# Nanobody variants against a Hyphomicrobiales VOC domain-containing protein

Target, a VOC domain-containing protein from Hyphomicrobiales: MKLRLELFVTDVQASIEFYRRVLNFQVIGQASADYTMLTNGEAAISVNKREALGHDHPLRATDGERLGLGVEIVLNVADIEGFYETIRTRGHPVSELVLQPWGLRDFRIIDPDGYYIRVTSRHRA

Starting nanobody, numbered sequentially along the chain: QLQLVESGGGLVQAGGSMRLSCAASRNIDNYWMGWHRQAPGKQRELVAKILEDLTFYADSVKGRFTISRDNTKNTVYLQMNSLKVEDTAVYYCAARLLGTSREYWGQGTQVTVSS

All structures and binding outcomes here were computed predictions, not measurements.

## 1. Leucine 98 to glutamine

Changing leucine 98 to glutamine in the binder's CDR3 was predicted to weaken binding greatly. Leu98 had rested against the target's Arg66 and Gly114, whereas the mutant could not be placed reliably on the target. A polar amide may be a poor substitute for leucine's nonpolar surface here, and the starting design stayed.

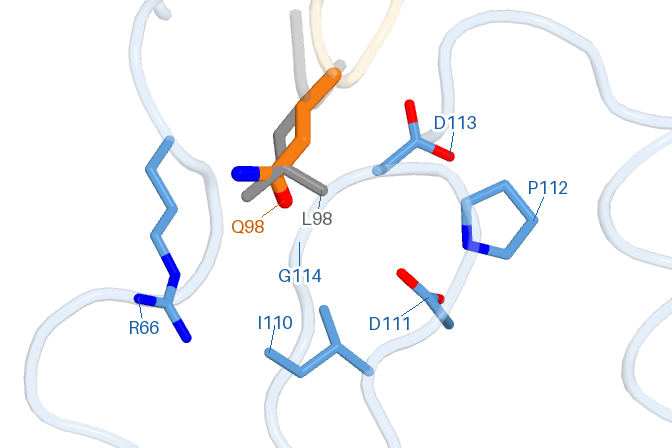
Leucine 98 to glutamine, with the old side chain gray, the new one orange and target residues, including Arg66 and Gly114, blue. Only one of the repeated predictions is pictured each time, with dashes for its possible hydrogen bonds; the text goes by what most predictions agree on, which may be fewer bonds.

## 2. Leucine 97 to arginine

The leucine 97 to arginine mutant ranked higher and became the best design so far. In CDR3, Leu97 had only grazed the target's Gly64, while Arg97 lay against it and hydrogen-bonded to its backbone. A long hydrogen-bond donor may suit that loop. Elsewhere, binder Leu98 gained contact with target Asp113, and framework Lys62 came near the similarly charged target Arg88.

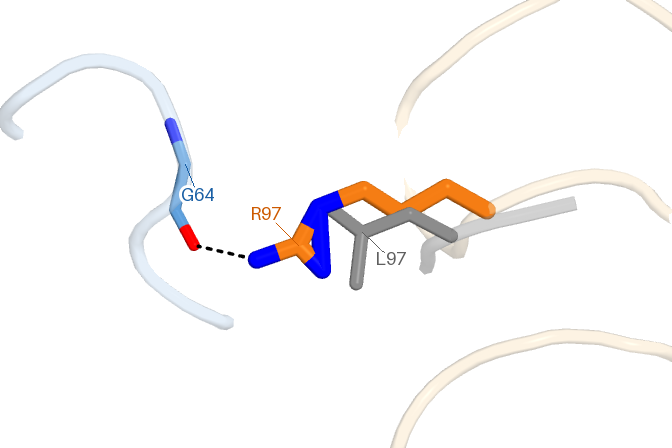
Leucine 97 to arginine, beside target Gly64.

## 3. Leucine 51, leucine 54 and glycine 99 to phenylalanine

Mutating leucine 51, leucine 54 and glycine 99 to phenylalanine was computed to be highly unfavorable. Both CDR2 leucines had touched target Ile110, with Leu54 also covering Pro93, Val94 and Ile109. The binder's Gly99 backbone had hydrogen-bonded to target Thr10 and Pro112. The mutant gave no dependable complex. Crowding by the rings is plausible, but no single mutation could be blamed.

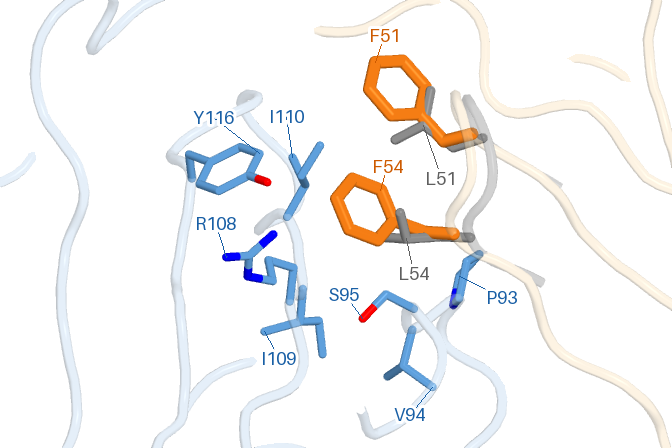
Leucines 51 and 54 to phenylalanine, with target Pro93, Val94, Ile109 and Ile110.

## 4. Tryptophan 32 to phenylalanine

In CDR1, tryptophan 32 to phenylalanine was predicted to strengthen binding greatly, and it was carried forward with Arg97. The smaller ring kept target His92 and Pro93 but gave up Ile110. Binder Leu46 now met target Gly91 and binder Lys49 hydrogen-bonded to that glycine's backbone, while binder Phe56 left target Pro93. The smaller side chain may have let the nanobody settle better against this loop.

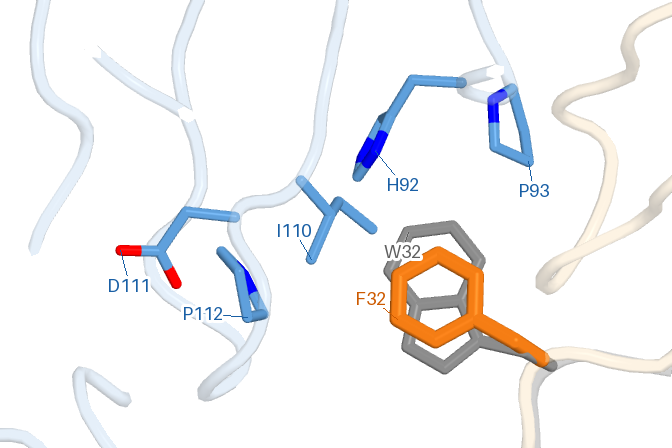
Tryptophan 32 to phenylalanine, near target His92, Pro93 and Ile110.

## 5. Arginine 97 to histidine

With arginine 97 changed to histidine, the design ranked far lower than the best so far. Like arginine, His97 touched target Gly64 and hydrogen-bonded to its backbone, so the contacts did not explain the drop. Histidine's shorter reach or usual lack of charge might have mattered. Arg97 stayed.

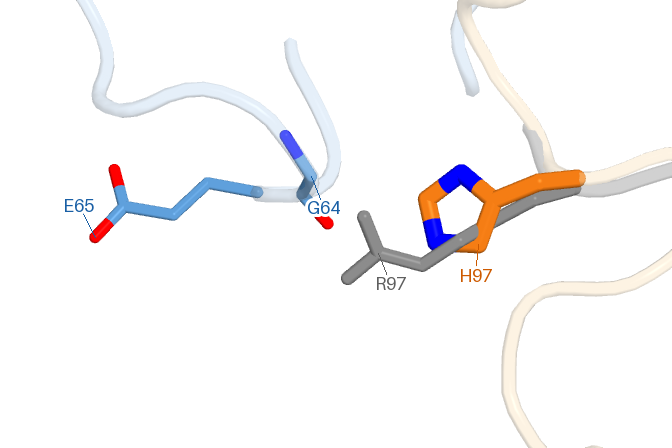
Arginine 97 to histidine, alongside target Gly64 and Glu65.

## 6. Aspartate 29 to lysine

Aspartate 29 to lysine left predicted binding essentially unchanged and was not kept. Neither side chain at this CDR1 position made lasting contact with the target, which probably explains why a charge reversal mattered so little. A new contact between binder Glu52 and target Ile110 brought no evident benefit.

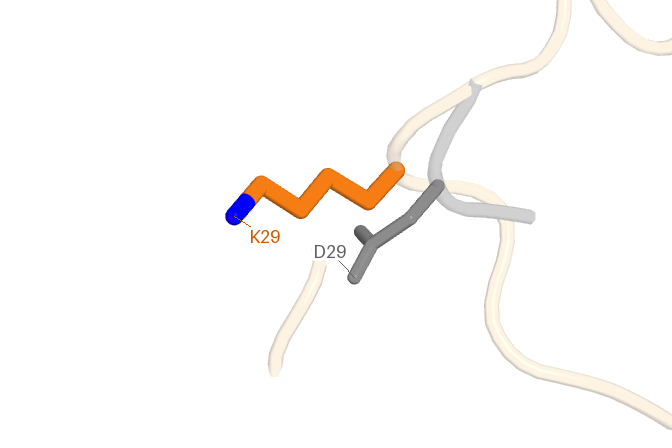
Aspartate 29 to lysine, with no target residue near enough to draw.

## 7. Glutamate 52 to aspartate, phenylalanine 56 to tyrosine, arginine 97 to proline

Together, glutamate 52 to aspartate, phenylalanine 56 to tyrosine and arginine 97 to proline ranked about level with the best design so far and were not adopted. Asp52 preserved the salt bridge to target Arg66, and Tyr56 added target Arg88 to the ring's contacts with Thr89 and Gly91. Pro97 lost hold of target Gly64, but binder Asn30 and the Asp29 backbone gained hydrogen bonds to Arg66. Gains and losses may have canceled.

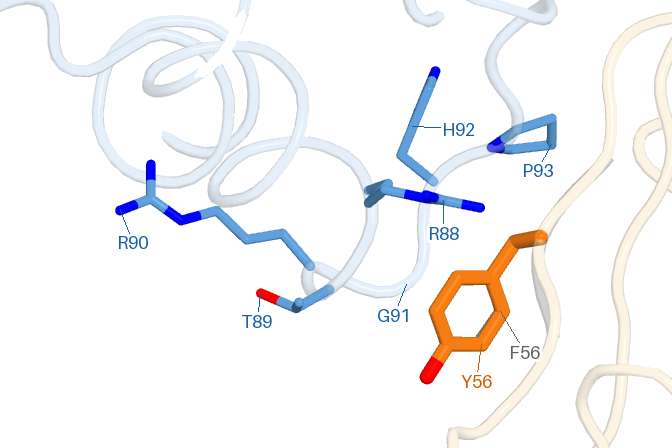
Phenylalanine 56 to tyrosine, with target Arg88, Thr89 and Gly91.

## 8. Leucine 54 to valine

By the model, leucine 54 to valine made the nanobody much less likely to bind. Val54 still touched target Pro93 and Val94 and picked up Ser95, but it no longer reached Ile109 and Ile110 on the target's strand. Both side chains are hydrophobic, so the loss probably came from valine's shorter reach.

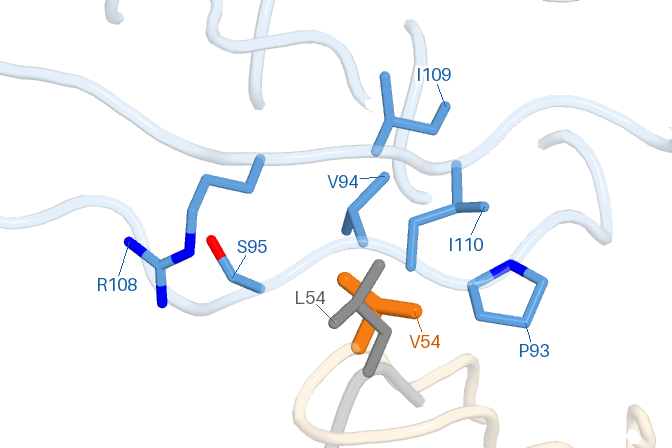
Leucine 54 to valine, among target Pro93, Val94, Ser95, Ile109 and Ile110.

## 9. Leucine 54 to tyrosine

The leucine 54 to tyrosine mutant ranked worse. Tyr54 retained all of leucine's partners and added target Ser95 and Arg108, while binder Glu52 met target Ile110. Touching more of the target was therefore not enough. A flat ring with a polar hydroxyl may fit this patch less well than a branched aliphatic chain.

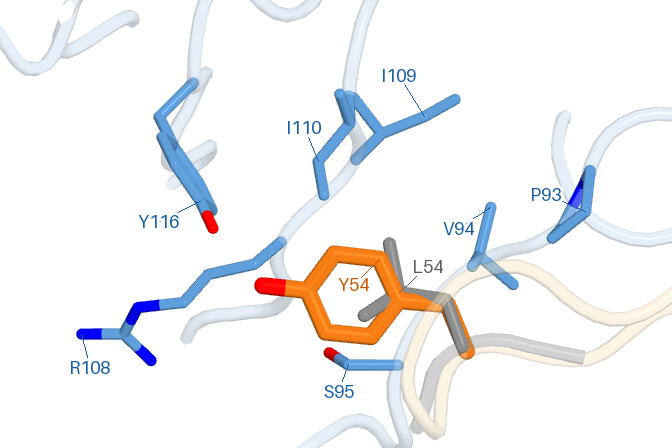
Leucine 54 to tyrosine, near target Pro93, Ser95, Arg108 and Ile110.

## 10. Isoleucine 50 to phenylalanine, threonine 55 to methionine, phenylalanine 56 to aspartate

Combining isoleucine 50 to phenylalanine, threonine 55 to methionine and phenylalanine 56 to aspartate was predicted to weaken binding sharply. Binder position 50 still only brushed target Pro93, and position 55 kept its backbone hydrogen bond to target Val94. Asp56 stayed by target Gly91 but traded Thr89 for His92 and Pro93, and binder Leu46 lost Gly91. Position 56 changed most visibly, though this mutant alone could not establish the cause.

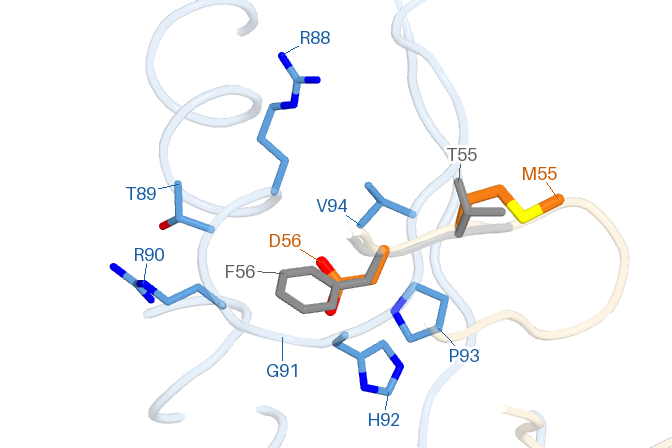
Phenylalanine 56 to aspartate and threonine 55 to methionine, along target Arg88 through Val94.

## 11. Glutamate 52 to leucine, threonine 55 to isoleucine, leucine 98 to tyrosine

Glutamate 52 to leucine, threonine 55 to isoleucine and leucine 98 to tyrosine were jointly computed to be unfavorable. Leu52 lost the salt bridge to target Arg66 and only skimmed Ile110. Ile55 kept the backbone bond to target Val94, and Tyr98 kept target Arg66, Asp113 and Gly114.

Binder Phe32 and Arg96 gained contact with target Pro112, while binder Lys49 lost its hydrogen bond to Gly91. The missing salt bridge is a reasonable suspect, but its loss was not tested alone.

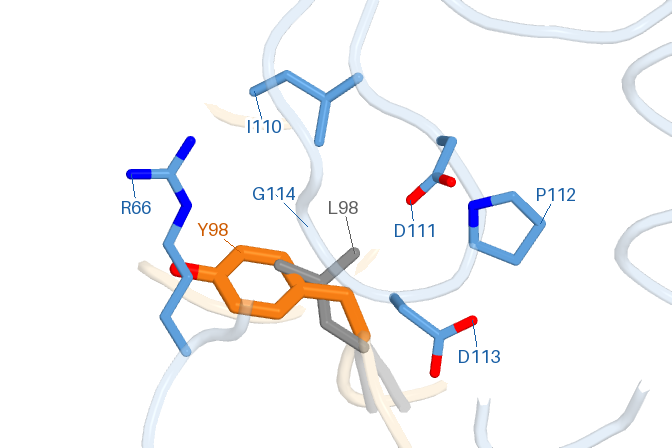
Leucine 98 to tyrosine, with target Arg66, Asp113 and Gly114.

## 12. Phenylalanine 56 to tyrosine

On its own, phenylalanine 56 to tyrosine was computed to be roughly neutral, so Phe56 stayed. Either ring lay against target Thr89 and Gly91, where a helix gives way to a loop. The ring apparently supplied what mattered, and the hydroxyl added little.

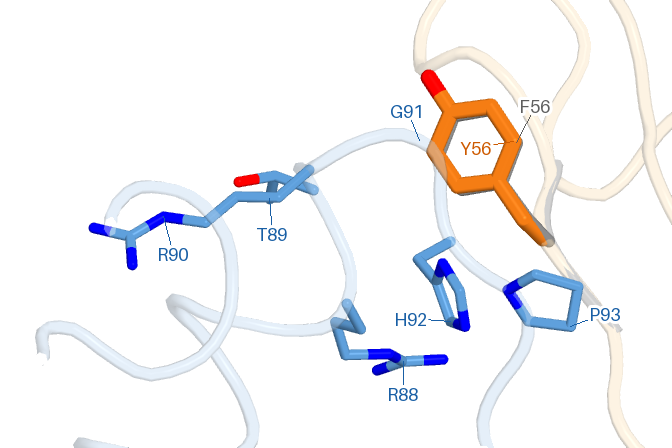
Phenylalanine 56 to tyrosine, beside target Thr89 and Gly91.

## 13. Phenylalanine 56 to aspartate

The single mutation of phenylalanine 56 to aspartate ranked far worse. As in mutant 10, Asp56 left target Thr89 for His92 and Pro93, and binder Leu46 came away from target Gly91. Binder Glu52 gained contact with target Ile110. This mutation was thus sufficient for a large predicted loss, probably because a small, charged carboxylate cannot replace a broad ring and is costly to bury.

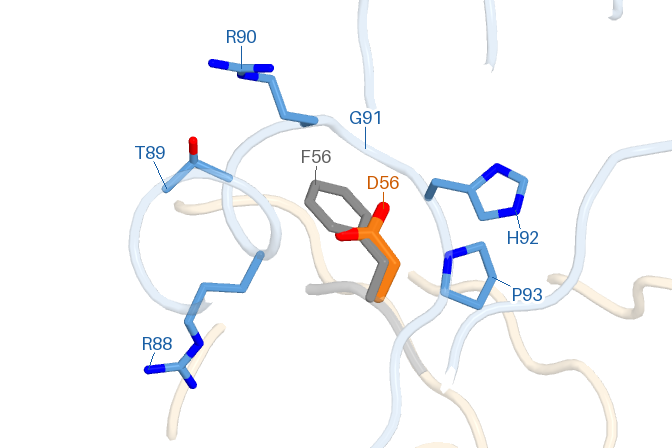
Phenylalanine 56 to aspartate, near target Thr89, Gly91, His92 and Pro93.

## 14. Phenylalanine 32 to leucine, leucine 54 to asparagine, glycine 99 to lysine

A mutant carrying phenylalanine 32 to leucine, leucine 54 to asparagine and glycine 99 to lysine was far less likely to bind, by the model. No trustworthy bound arrangement emerged. Phe32 and Leu54 had covered the target around Pro93, and Gly99 had made backbone bonds to target Thr10 and Pro112. Disturbing any of these could have contributed.

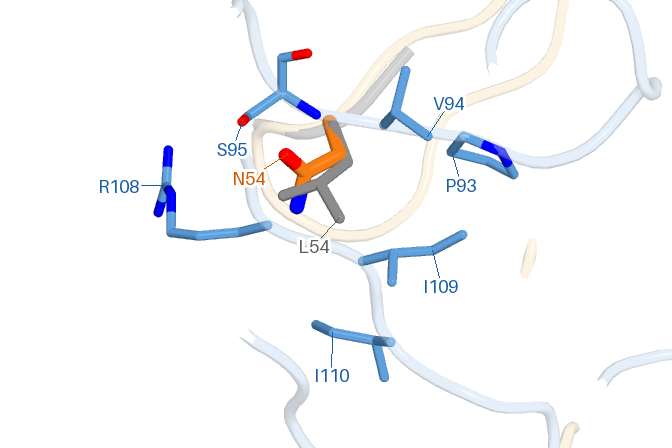
Leucine 54 to asparagine, overlaid on the earlier design's pose, with target Pro93, Val94, Ile109 and Ile110.

## 15. Threonine 100 to tyrosine

The ranking hardly moved with threonine 100 to tyrosine, and the mutation was not retained. Thr100 had made glancing contact with target Thr10, and Tyr100 made equally faint contact with target Gly64, against which binder Arg97 no longer nestled. This CDR3 side chain seemed to contribute little directly.

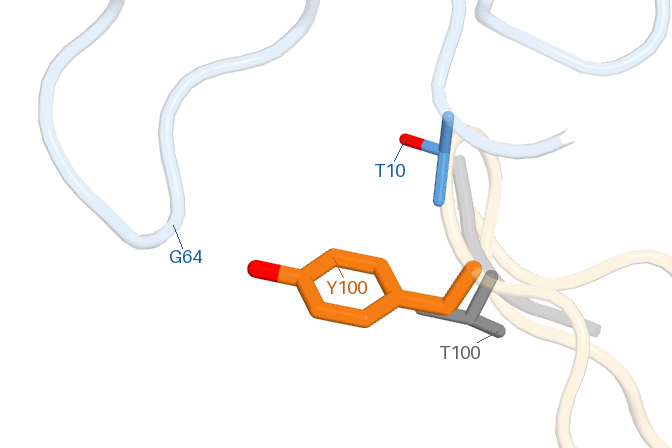
Threonine 100 to tyrosine, with target Thr10 and Gly64.

## 16. Arginine 97 to asparagine

Arginine 97 to asparagine was predicted to weaken binding. The shorter Asn97 scarcely reached target Gly64 and lost the hydrogen bond to its backbone. That bond cannot be the whole explanation, since histidine kept it and still ranked far lower. Arginine's length and charge may both have helped.

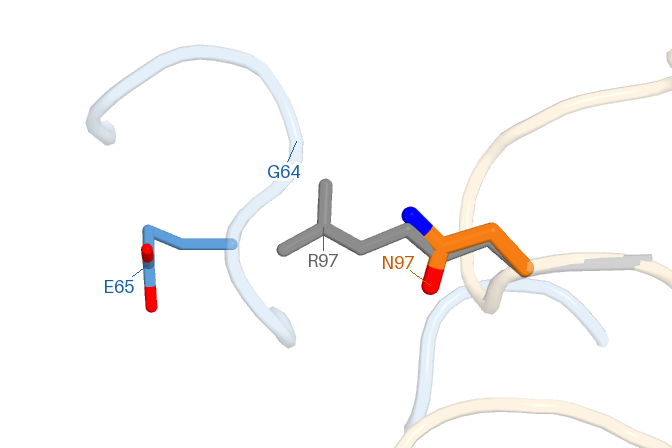
Arginine 97 to asparagine, next to target Gly64 and Glu65.

## 17. Leucine 54 to glutamine

Changing leucine 54 to glutamine gave a design that ranked lower. Gln54 kept leucine's partners, added target Ser95 and hydrogen-bonded to the backbone of target Ile110, a residue that binder Glu52 now also touched. The new bond may not have repaid the cost of taking an amide out of water and into a largely nonpolar patch.

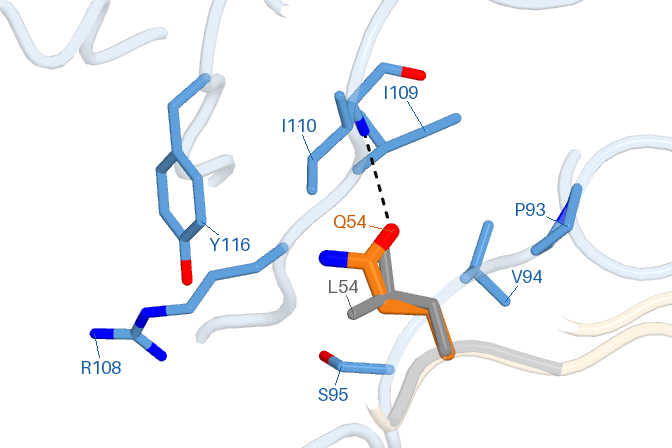
Leucine 54 to glutamine, among target Pro93, Val94, Ser95 and Ile110.

## 18. Arginine 96 to lysine, threonine 100 to glycine, serine 101 to arginine

Arginine 96 to lysine, threonine 100 to glycine and serine 101 to arginine were together computed to be favorable, and all were kept. Lys96 and Gly100 gave up marginal contacts with target Pro112 and Thr10, respectively. Where Ser101 had just brushed target Asp11, Arg101 lay against Thr10, hydrogen-bonded to its backbone and formed a salt bridge with target Glu51.

Binder Phe32 also gained target Pro112, while binder Lys49 lost its bond to Gly91. Arg101 is the likeliest contributor, but no mutant separated it from the other two changes.

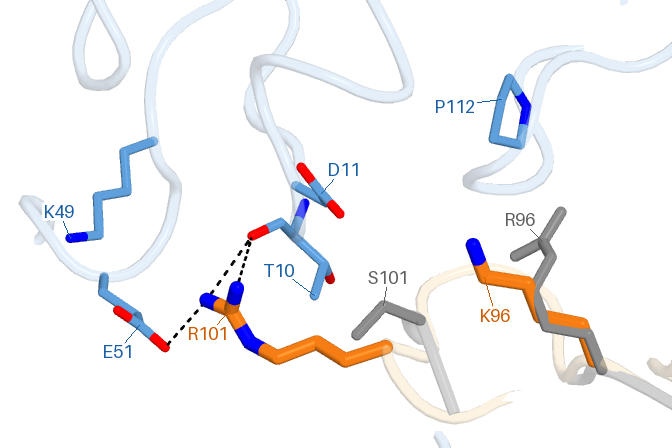
Serine 101 to arginine and arginine 96 to lysine, with target Thr10, Asp11, Glu51 and Pro112.

## The best design and what this target wants

Mutant 18 was the best overall and ranked far higher than the start, differing from it by Phe32, Lys96, Arg97, Gly100 and Arg101.

Final sequence: QLQLVESGGGLVQAGGSMRLSCAASRNIDNYFMGWHRQAPGKQRELVAKILEDLTFYADSVKGRFTISRDNTKNTVYLQMNSLKVEDTAVYYCAAKRLGGRREYWGQGTQVTVSS

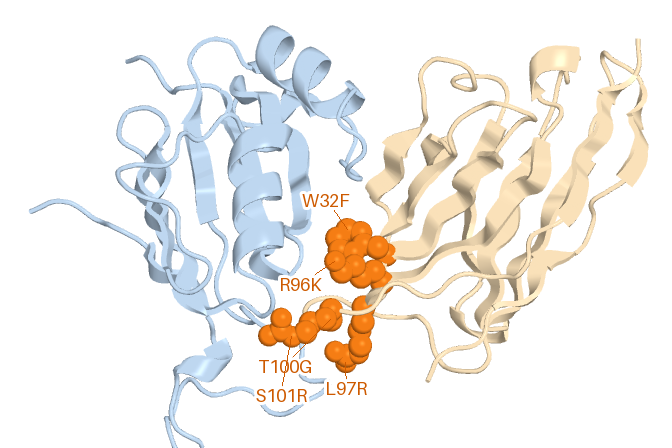
The final complex, with the target pale blue, the binder pale orange and side chains that differ from the start as orange spheres.

The predictions favored well-fitted nonpolar side chains against the target's Gly91 to Ser95 loop and the strand bearing Ile109 and Ile110. On the binder, that meant phenylalanine over tryptophan at 32, leucine at 54, and either phenylalanine or tyrosine at 56, with Leu46 and Leu51 alongside.

Around this core, the favored design paired binder Glu52 and Asp53 with target Arg66 and Arg108, and bonded the backbone at 55 to target Val94. In CDR3, the predictions preferred arginine at 97, leucine at 98 and the combination containing Arg101. Gly99 supplied backbone hydrogen bonds, though it was never changed alone. The mutations at 29 and 100 that were tried singly made little difference.

By the model, the things to avoid were a shorter, aromatic or polar residue at 54, aspartate at 56, histidine or asparagine at 97, glutamine at 98 and, less certainly, losing the acid at 52. Extra contacts alone did not ensure stronger predicted binding.